# Mutations at the interface between a nanobody and HPr

The starting design is a 119-residue nanobody directed at HPr, a phosphocarrier protein from Gammaproteobacteria. All structures and binding outcomes described here are computed rather than measured.

Target sequence: MPEQNIEIINRLGLHARAAAKFSTTASQFSCKISVICHGKVVNGKSIMGLMMLAAARGTEIRIATEGADENEAMTALRELIENRFGEPE

Starting nanobody: EVQLLESGGGLVQPGGSLRLSCAASGRTSGVNEMAWFRQAPGKERELVSEILSGGGLNYADSVKGRFTISRDNSKNTLYLQMNSLKPEDTAVYYCNAVRQGRGDVYQYWGQGTLVTVSS

Structure prediction before any mutation:
């Protein structure tokens, strides 16, 4: 079960549009995806769950993946965050 | 635009049951997630249960085994069956919907329905 700590680097953080892109990417995989931040654990496939984390730029979140495609999911989500959710800043 | 109307709240004794309904109307095509939240006096609004776009269900740990979320697509209605109610479940319960369209995300809230669990 891989777990990684990843810093949010886009200017607006894990706001509604970013949360939707995270959820859409996570939903491509069959594995369980959990996101942990500020002591809260949310389902990584839930837009509302992700928005409740209120993860601003510079916040470190922890992603855990568990299942057949757990490594592929971790790679995809890490790349999405590192690409600022496709946002120009 | 999506309108959400909750109903079914009320006063019930501990151990009792209630069924909440949330009727959705308007631009409901594209609604991805629907959820129940609750807010007790002096506390933050918290997620109770949700249905994800793929049909997956989530429950807060405090309600697992007691509450059941469901959706009737033919009536555009979300339900929350609440069994074995406790005083700690006393709160205003809100329906929430998330709709995606053309790269944007829209969030909608109902007005809330009060559930009071007291002897």
């Amino acid at each position: 079960m891989p777990e990684q700590n990843i810093e949010i680097i886009n200017r607006l953080g894990l706001h509604a549009r970013a949360a939707a892109k995270f959820s859409t990417t996570a939903s491509q995989f069959s594995c369980k995806i959990s996101v942990i931040c500020h002591g809260k654990v949310v389902n990584g496939k839930s837009i509302m769950g992700l928005m409740m984390l209120a993860a601003a730029r510079g916040t470190e979140i922890r992603i855990a993946t568990e299942g057949a495609d757990e490594n592929e999911a971790m790679t995809a989500l890490r790349e999405l965050i590192e690409n600022r959710f496709g946002e120009p800043e | 635009e999506v309108q959400l109307l909750e109903s079914g709240g009320g006063l019930v004794q501990p151990g009792g049951s209630l069924r909440l309904s949330c009727a959705a109307s308007g631009r409901t095509s594209g609604v991805n997630e629907m959820a129940w939240f609750r807010q007790a006096p002096g506390k933050e609004r918290e997620l109770v249960s949700e249905i994800l776009s793929g049909g997956g269900l989530n429950y807060a740990d405090s309600v697992k085994g007691r509450f059941t979320i469901s959706r009737d697509n033919s009536k555009n209605t979300l339900y929350l069956q609440m069994n074995s109610l406790k005083p700690e479940d006393t709160a205003v319960y809100y329906c929430n919907a998330v709709r995606q369209g053309r790269g944007d995300v829209y969030q909608y809230w109902g007005q809330g329905t009060l559930v009071t669990v007291s002897s």

With residues numbered sequentially along each chain, the nanobody sits over HPr's helical Ile47, Met48 and Met52 and the preceding loop residues Lys45 and Ser46. CDR1 and CDR2 meet this loop, while the framework and CDR3 cover Met48. CDR3 also reaches HPr's Ala16 and Arg17 on another helix. Each variant is built on, and compared with, the baseline: the best design so far.

## Asn96 to Phe

Asn96, in CDR3, rests against HPr's Met48. The predicted result of substituting phenylalanine is a loss in affinity, so asparagine stays. The ring still meets Met48, and the binder's Gln107 now reaches HPr's Met51. These contacts do not explain the loss, though the ring may be too bulky.

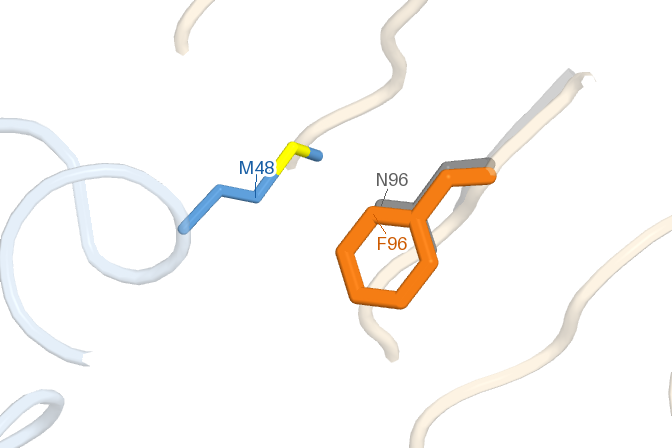
Asn96 to Phe beside Met48, with the old side chain in gray, the new one in orange and target residues in blue. Here and below, any dashes link polar atoms that lie close in one sampled model; the discussion ignores those that don't recur across predictions.

## Gln107 to Leu

Gln107, also in CDR3, lies against HPr's Met48. Introducing leucine improves the modelled grip on the target, and this variant becomes the baseline. Leu107 contacts both Met48 and Met51, whose nonpolar side chains probably suit a hydrocarbon better than an amide.

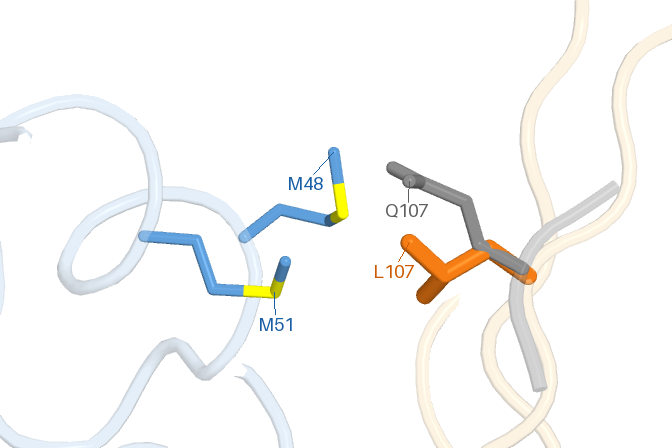
Gln107 to Leu, with HPr's Met48 and Met51.

## Leu52 to Ser

Leu52, in CDR2, covers HPr's Lys45 and Ser46. The binder carrying serine is predicted to underperform the baseline and is set aside. Serine only grazes the target's Asn43 and Lys45. The binder's Glu50 gains a hydrogen bond to Asn43, but this apparently cannot replace the lost packing.

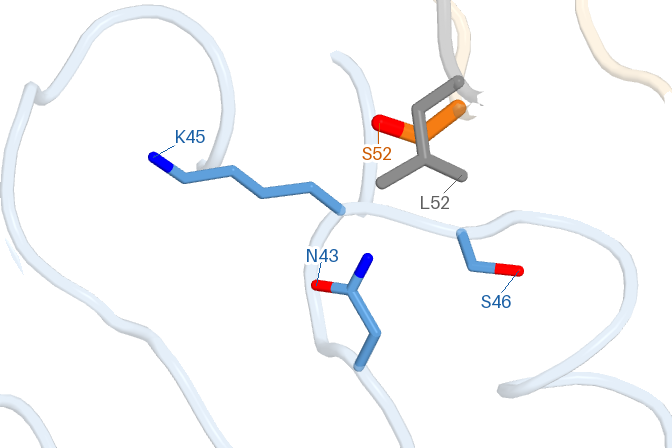
Leu52 to Ser, with HPr's Asn43, Lys45 and Ser46.

## Glu33 to Met and Val105 to Met

Glu33, in CDR1, contacts HPr's Ser46 and Ile47 and hydrogen-bonds to the backbone of Ile47 and Met48, while Val105, in CDR3, touches HPr's Ala16. Changing both to methionine strongly disfavors predicted binding, and neither is kept. The complex cannot be modelled with confidence. Lost hydrogen bonding or added bulk could be responsible, but the mutations are not separated.

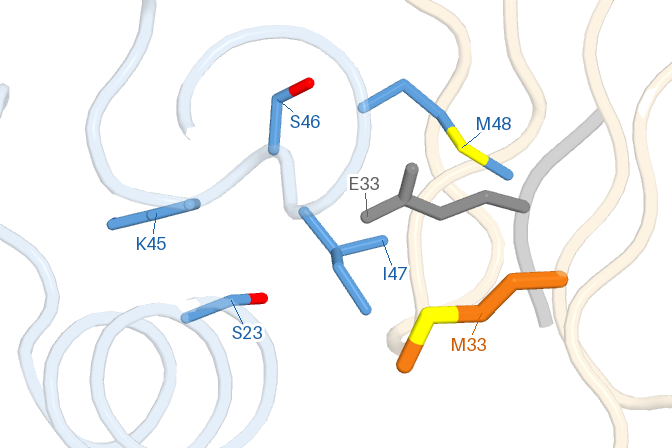
Glu33 to Met, with HPr's Ser23, Lys45, Ser46, Ile47 and Met48.

## Asp104 to His

Asp104, in CDR3, forms a salt bridge with HPr's Arg17. Histidine probably makes no real difference to computed affinity, and aspartate stays. His104 hardly reaches Arg17, suggesting that the salt bridge contributes little.

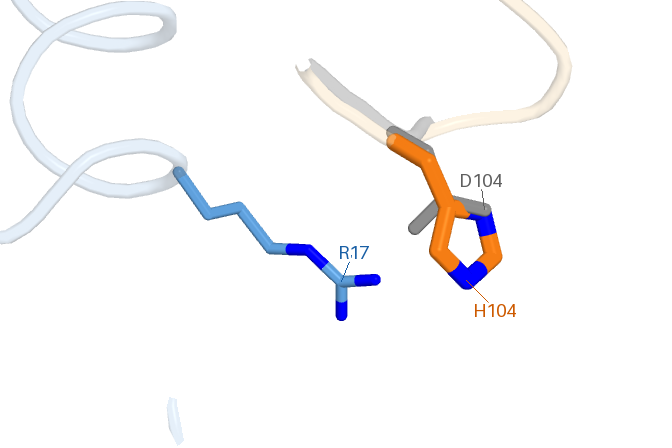
Asp104 to His, with HPr's Arg17.

## Val105 to Tyr

Val105 sits against HPr's small Ala16. Placing tyrosine here loosens the predicted grip, so the baseline stands. The ring leaves Ala16 for the target's Ala20 and Ile47, perhaps because it cannot fit where valine does.

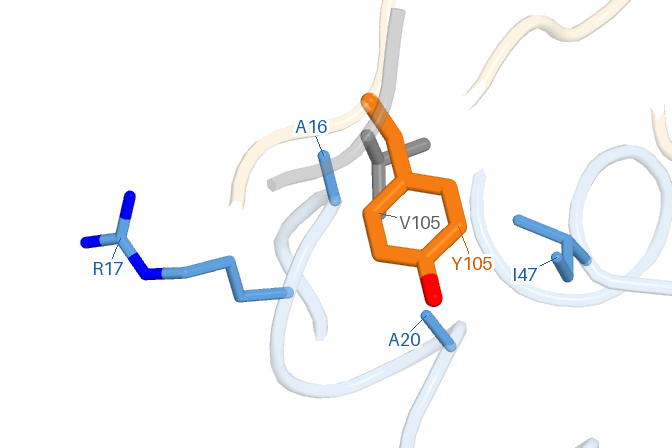
Val105 to Tyr, with HPr's Ala16, Arg17, Ala20 and Ile47.

## Val105 to His

Histidine offers a smaller, polar ring in place of the valine beside HPr's Ala16. This variant falls far below the baseline in predicted binding and is dropped. His105 contacts only the target's Ala20. It too seems displaced, and its polarity may be a poor match for alanine's methyl group.

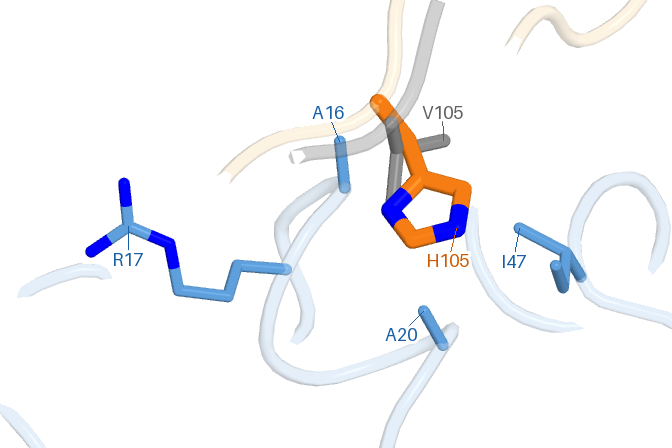
Val105 to His, with HPr's Ala16, Arg17, Ala20 and Ile47.

## Asn58 to Glu and Gly103 to Asp

Asn58, in CDR2, brushes HPr's Asn43, and Gly103, in CDR3, only skims HPr's Arg17 in this baseline. Together, glutamate at 58 and aspartate at 103 are predicted to be binding-neutral, and neither is adopted. Glu58 lies against Asn43 and hydrogen-bonds to it, while Asp103 stays marginal. An exposed hydrogen bond may merely replace one to water.

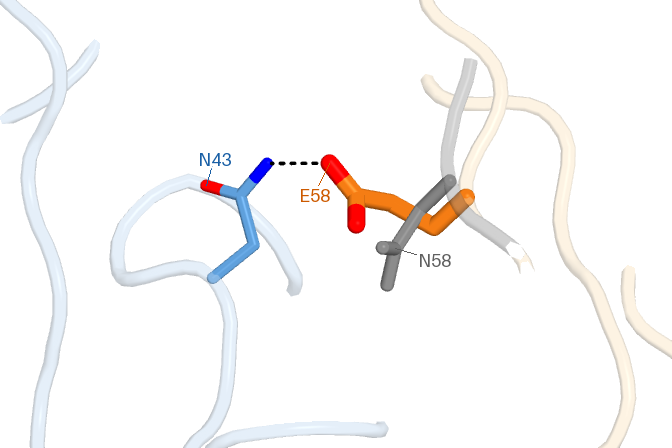
Asn58 to Glu, with HPr's Asn43.

## Val105 to Trp

Tryptophan next replaces the valine that contacts HPr's Ala16. The prediction is a large loss in affinity, and valine remains. Trp105 spreads over the target's Arg17, Ala20 and Ile47, while the binder's framework Trp109 loses contact with HPr's Met48. Every ring tried here forfeits Ala16, which suggests a site with little spare room.

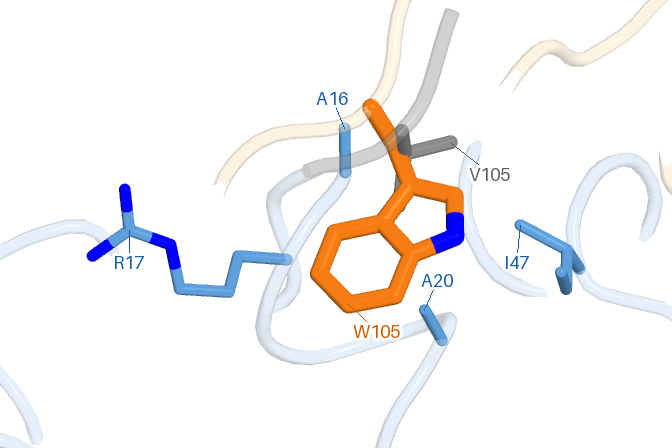
Val105 to Trp, with HPr's Ala16, Arg17, Ala20 and Ile47.

## Gly103 to Asp

Gly103, in slight contact with HPr's Arg17, now changes alone. Aspartate leaves the modelled grip essentially unchanged and is not retained. It hydrogen-bonds to Arg17 through its backbone but forms no salt bridge, so the added charge seems to go unused.

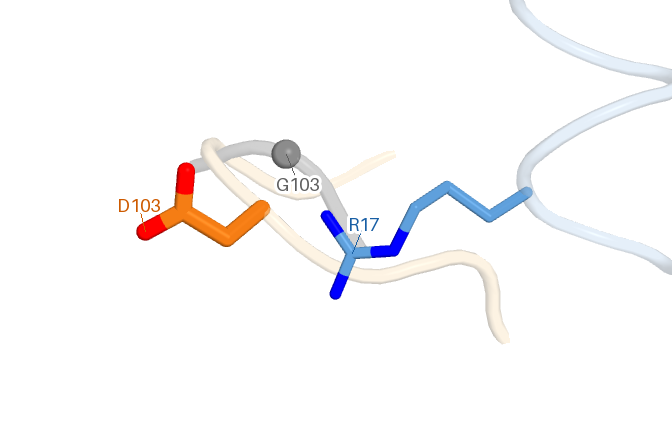
Gly103 to Asp, with HPr's Arg17.

## Glu50 to Met

Glu50, in CDR2, hydrogen-bonds to HPr's Ser46. The methionine variant is predicted to bind far more weakly than the baseline and is discarded. Met50 merely rests against Ser46, which now hydrogen-bonds to the binder's Glu33. The serine hydroxyl appears to need a polar partner at position 50 specifically.

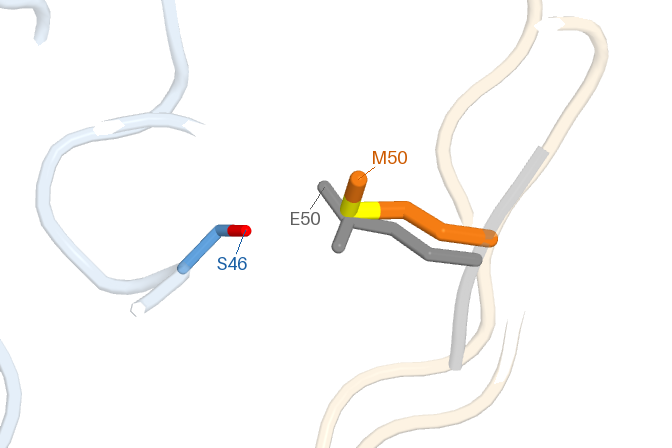
Glu50 to Met, with HPr's Ser46.

## Glu33 to Gln

Glu33 touches HPr's Ser46 and Ile47 and bonds to the backbone of Ile47 and Met48. Applied to the baseline, glutamine favors predicted binding and is carried forward. Gln33 stays against Ile47 and hydrogen-bonds to the target's Ser23 and the backbone of Lys45 and Ile47. An amide can both donate and accept hydrogen bonds, and it probably costs less to bury than a carboxylate.

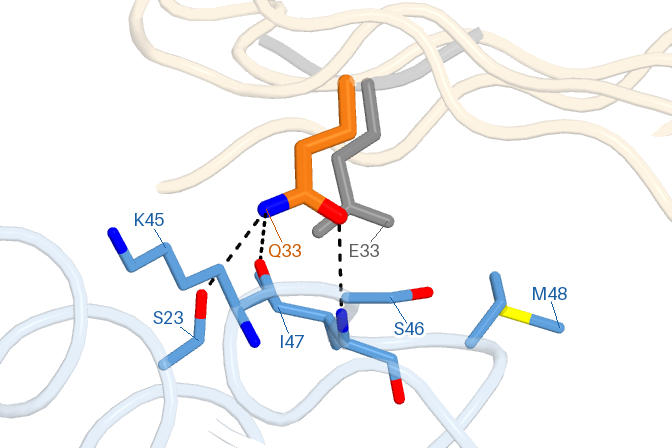
Glu33 to Gln, with HPr's Ser23, Lys45, Ser46, Ile47 and Met48.

## Asp104 to Glu

Asp104 still pairs with HPr's Arg17. Lengthening it to glutamate brings no real change in expected affinity, so aspartate stays. The salt bridge survives, and this result, together with the histidine variant, points to a tolerant position.

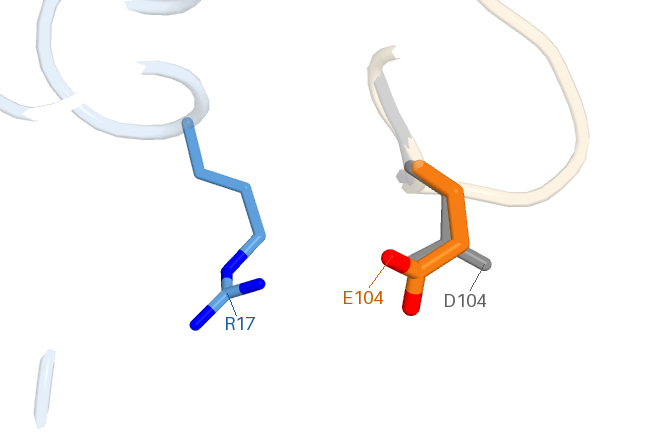
Asp104 to Glu, with HPr's Arg17.

## Asn32 to Asp and Leu107 to Ile

Asn32, in CDR1, has no stable contact with HPr, whereas Leu107 lies on the target's Met48 and Met51. Introducing aspartate at 32 and isoleucine at 107 tightens the predicted grip, and both enter the baseline. Asp32 grazes HPr's Ile47, and Ile107 keeps both methionine contacts. These small differences do not explain the gain, and neither mutation can be credited alone.

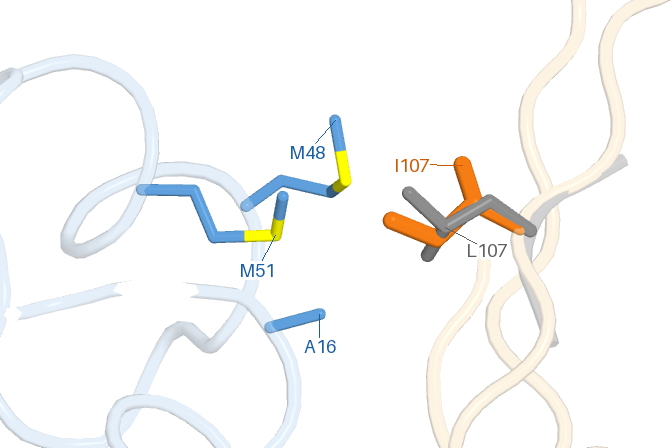
Leu107 to Ile, with HPr's Ala16, Met48 and Met51.

## Gly103 to Asp on the updated baseline

Gly103 now makes a backbone hydrogen bond to HPr's Arg17. The binder carrying aspartate roughly matches the baseline in predicted binding, and glycine stays. Asp103 only brushes Arg17, so the backbone bond seems dispensable.

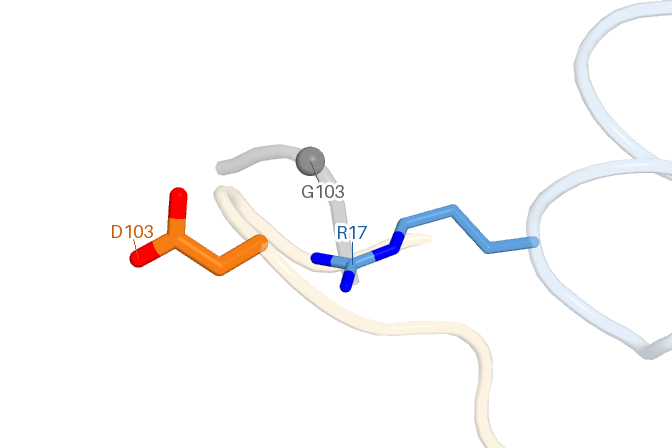
Gly103 to Asp, with HPr's Arg17.

## Gln33 to Glu

Gln33 bonds to HPr's Ser23 and the backbone of Lys45 and Ile47. Restoring glutamate disfavors computed binding, so glutamine is retained. Glu33 resumes its original contacts, including the Met48 backbone, but loses Ser23 and Lys45. This supports the inference that a neutral hydrogen-bond donor suits the site.

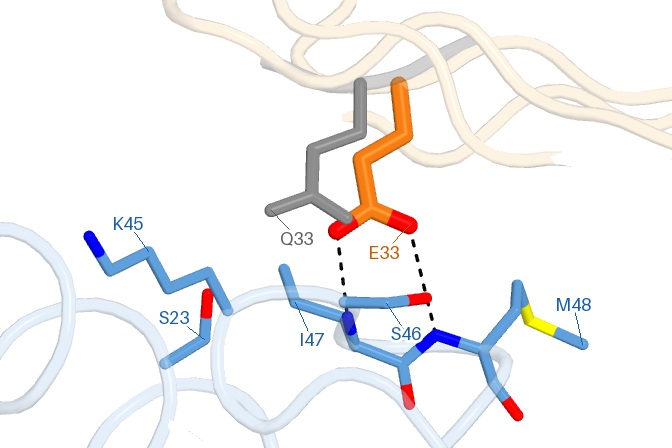
Gln33 to Glu, with HPr's Ser23, Lys45, Ser46, Ile47 and Met48.

## Leu52 to Gly

Leu52 continues to cover HPr's Lys45 and Ser46. The predicted effect of glycine is a large loss in affinity, and leucine stays. Gly52 makes no lasting contact, although the binder's Glu50 gains a hydrogen bond to HPr's Asn43 and its Gln100 meets HPr's Ile47. As with serine, the likely cost is lost packing against the target loop.

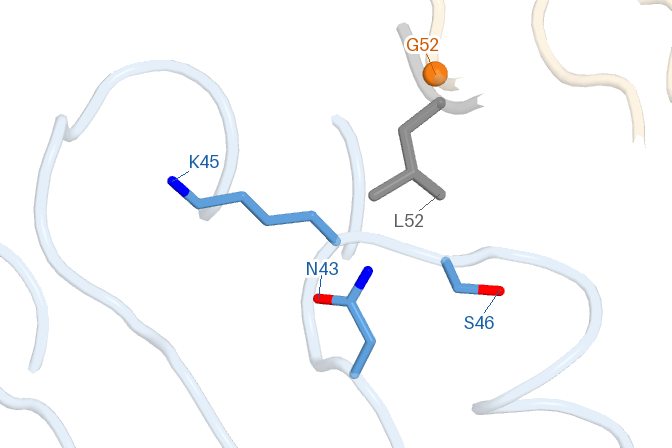
Leu52 to Gly, with HPr's Asn43, Lys45 and Ser46.

## Ile107 to Trp

Ile107 contacts HPr's Met48 and Met51. Substituting tryptophan leaves the modelled grip about the same, and isoleucine is kept. Trp107 holds both methionines and reaches the target's Ala16, but the binder's Val98 loses Met48. The gain and loss may cancel.

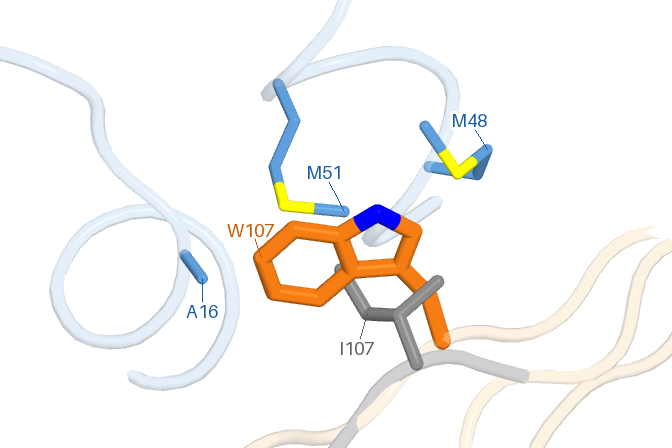
Ile107 to Trp, with HPr's Ala16, Met48 and Met51.

## Gly103 to Leu

Gly103 meets HPr's Arg17 through its backbone. The leucine variant is predicted to match the baseline and is not adopted. The backbone hydrogen bond persists with no added packing, suggesting that the side chain points away from the target.

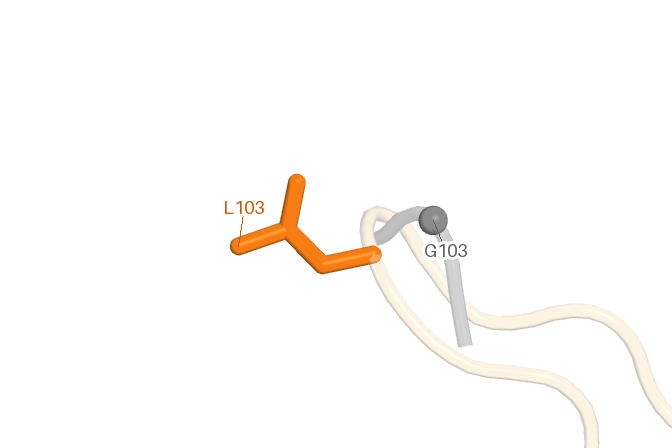
Gly103 to Leu, with no target residue close enough to be drawn.

## The final design

The best design overall carries Asn32 to Asp, Glu33 to Gln and Gln107 to Ile. It is predicted to bind far better than the starting nanobody, with a confidently modelled interface.

Final sequence: EVQLLESGGGLVQPGGSLRLSCAASGRTSGVDQMAWFRQAPGKERELVSEILSGGGLNYADSVKGRFTISRDNSKNTLYLQMNSLKPEDTAVYYCNAVRQGRGDVYIYWGQGTLVTVSS

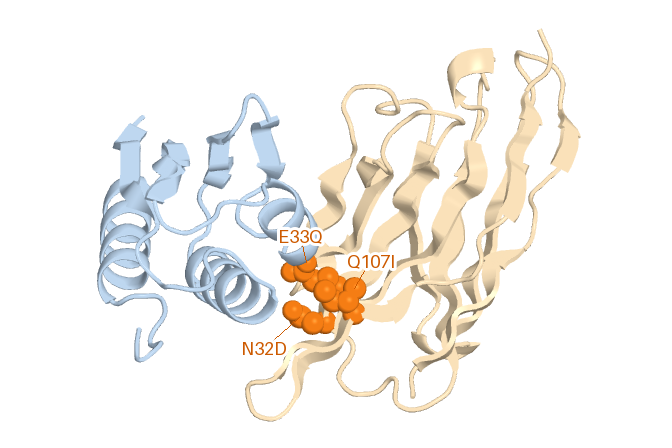
The final complex, with HPr in pale blue, the nanobody in pale orange and side chains that differ from the start as orange spheres.

## What HPr asks of a binder

The predictions favor nonpolar cover for HPr's methionines. The binder's Phe37, Asn96, Val98 and Trp109 surround Met48, and a hydrophobic residue at 107 extends the cover to Met51. Isoleucine, accompanied by Asp32, serves well there, and tryptophan adds nothing further. Around HPr's Lys45 to Ile47, the predictions favor a neutral amide at binder position 33, hydrogen-bonding glutamate at 50 and leucine's bulk at 52. Beside HPr's Ala16, they favor compact valine at 105.

The changes to avoid are rings at 105, phenylalanine at 96, very small residues at 52, methionine at 50 and a return to glutamate at 33. Binder positions 103 and 104, near HPr's Arg17, tolerate every substitution tried but offer no predicted gain.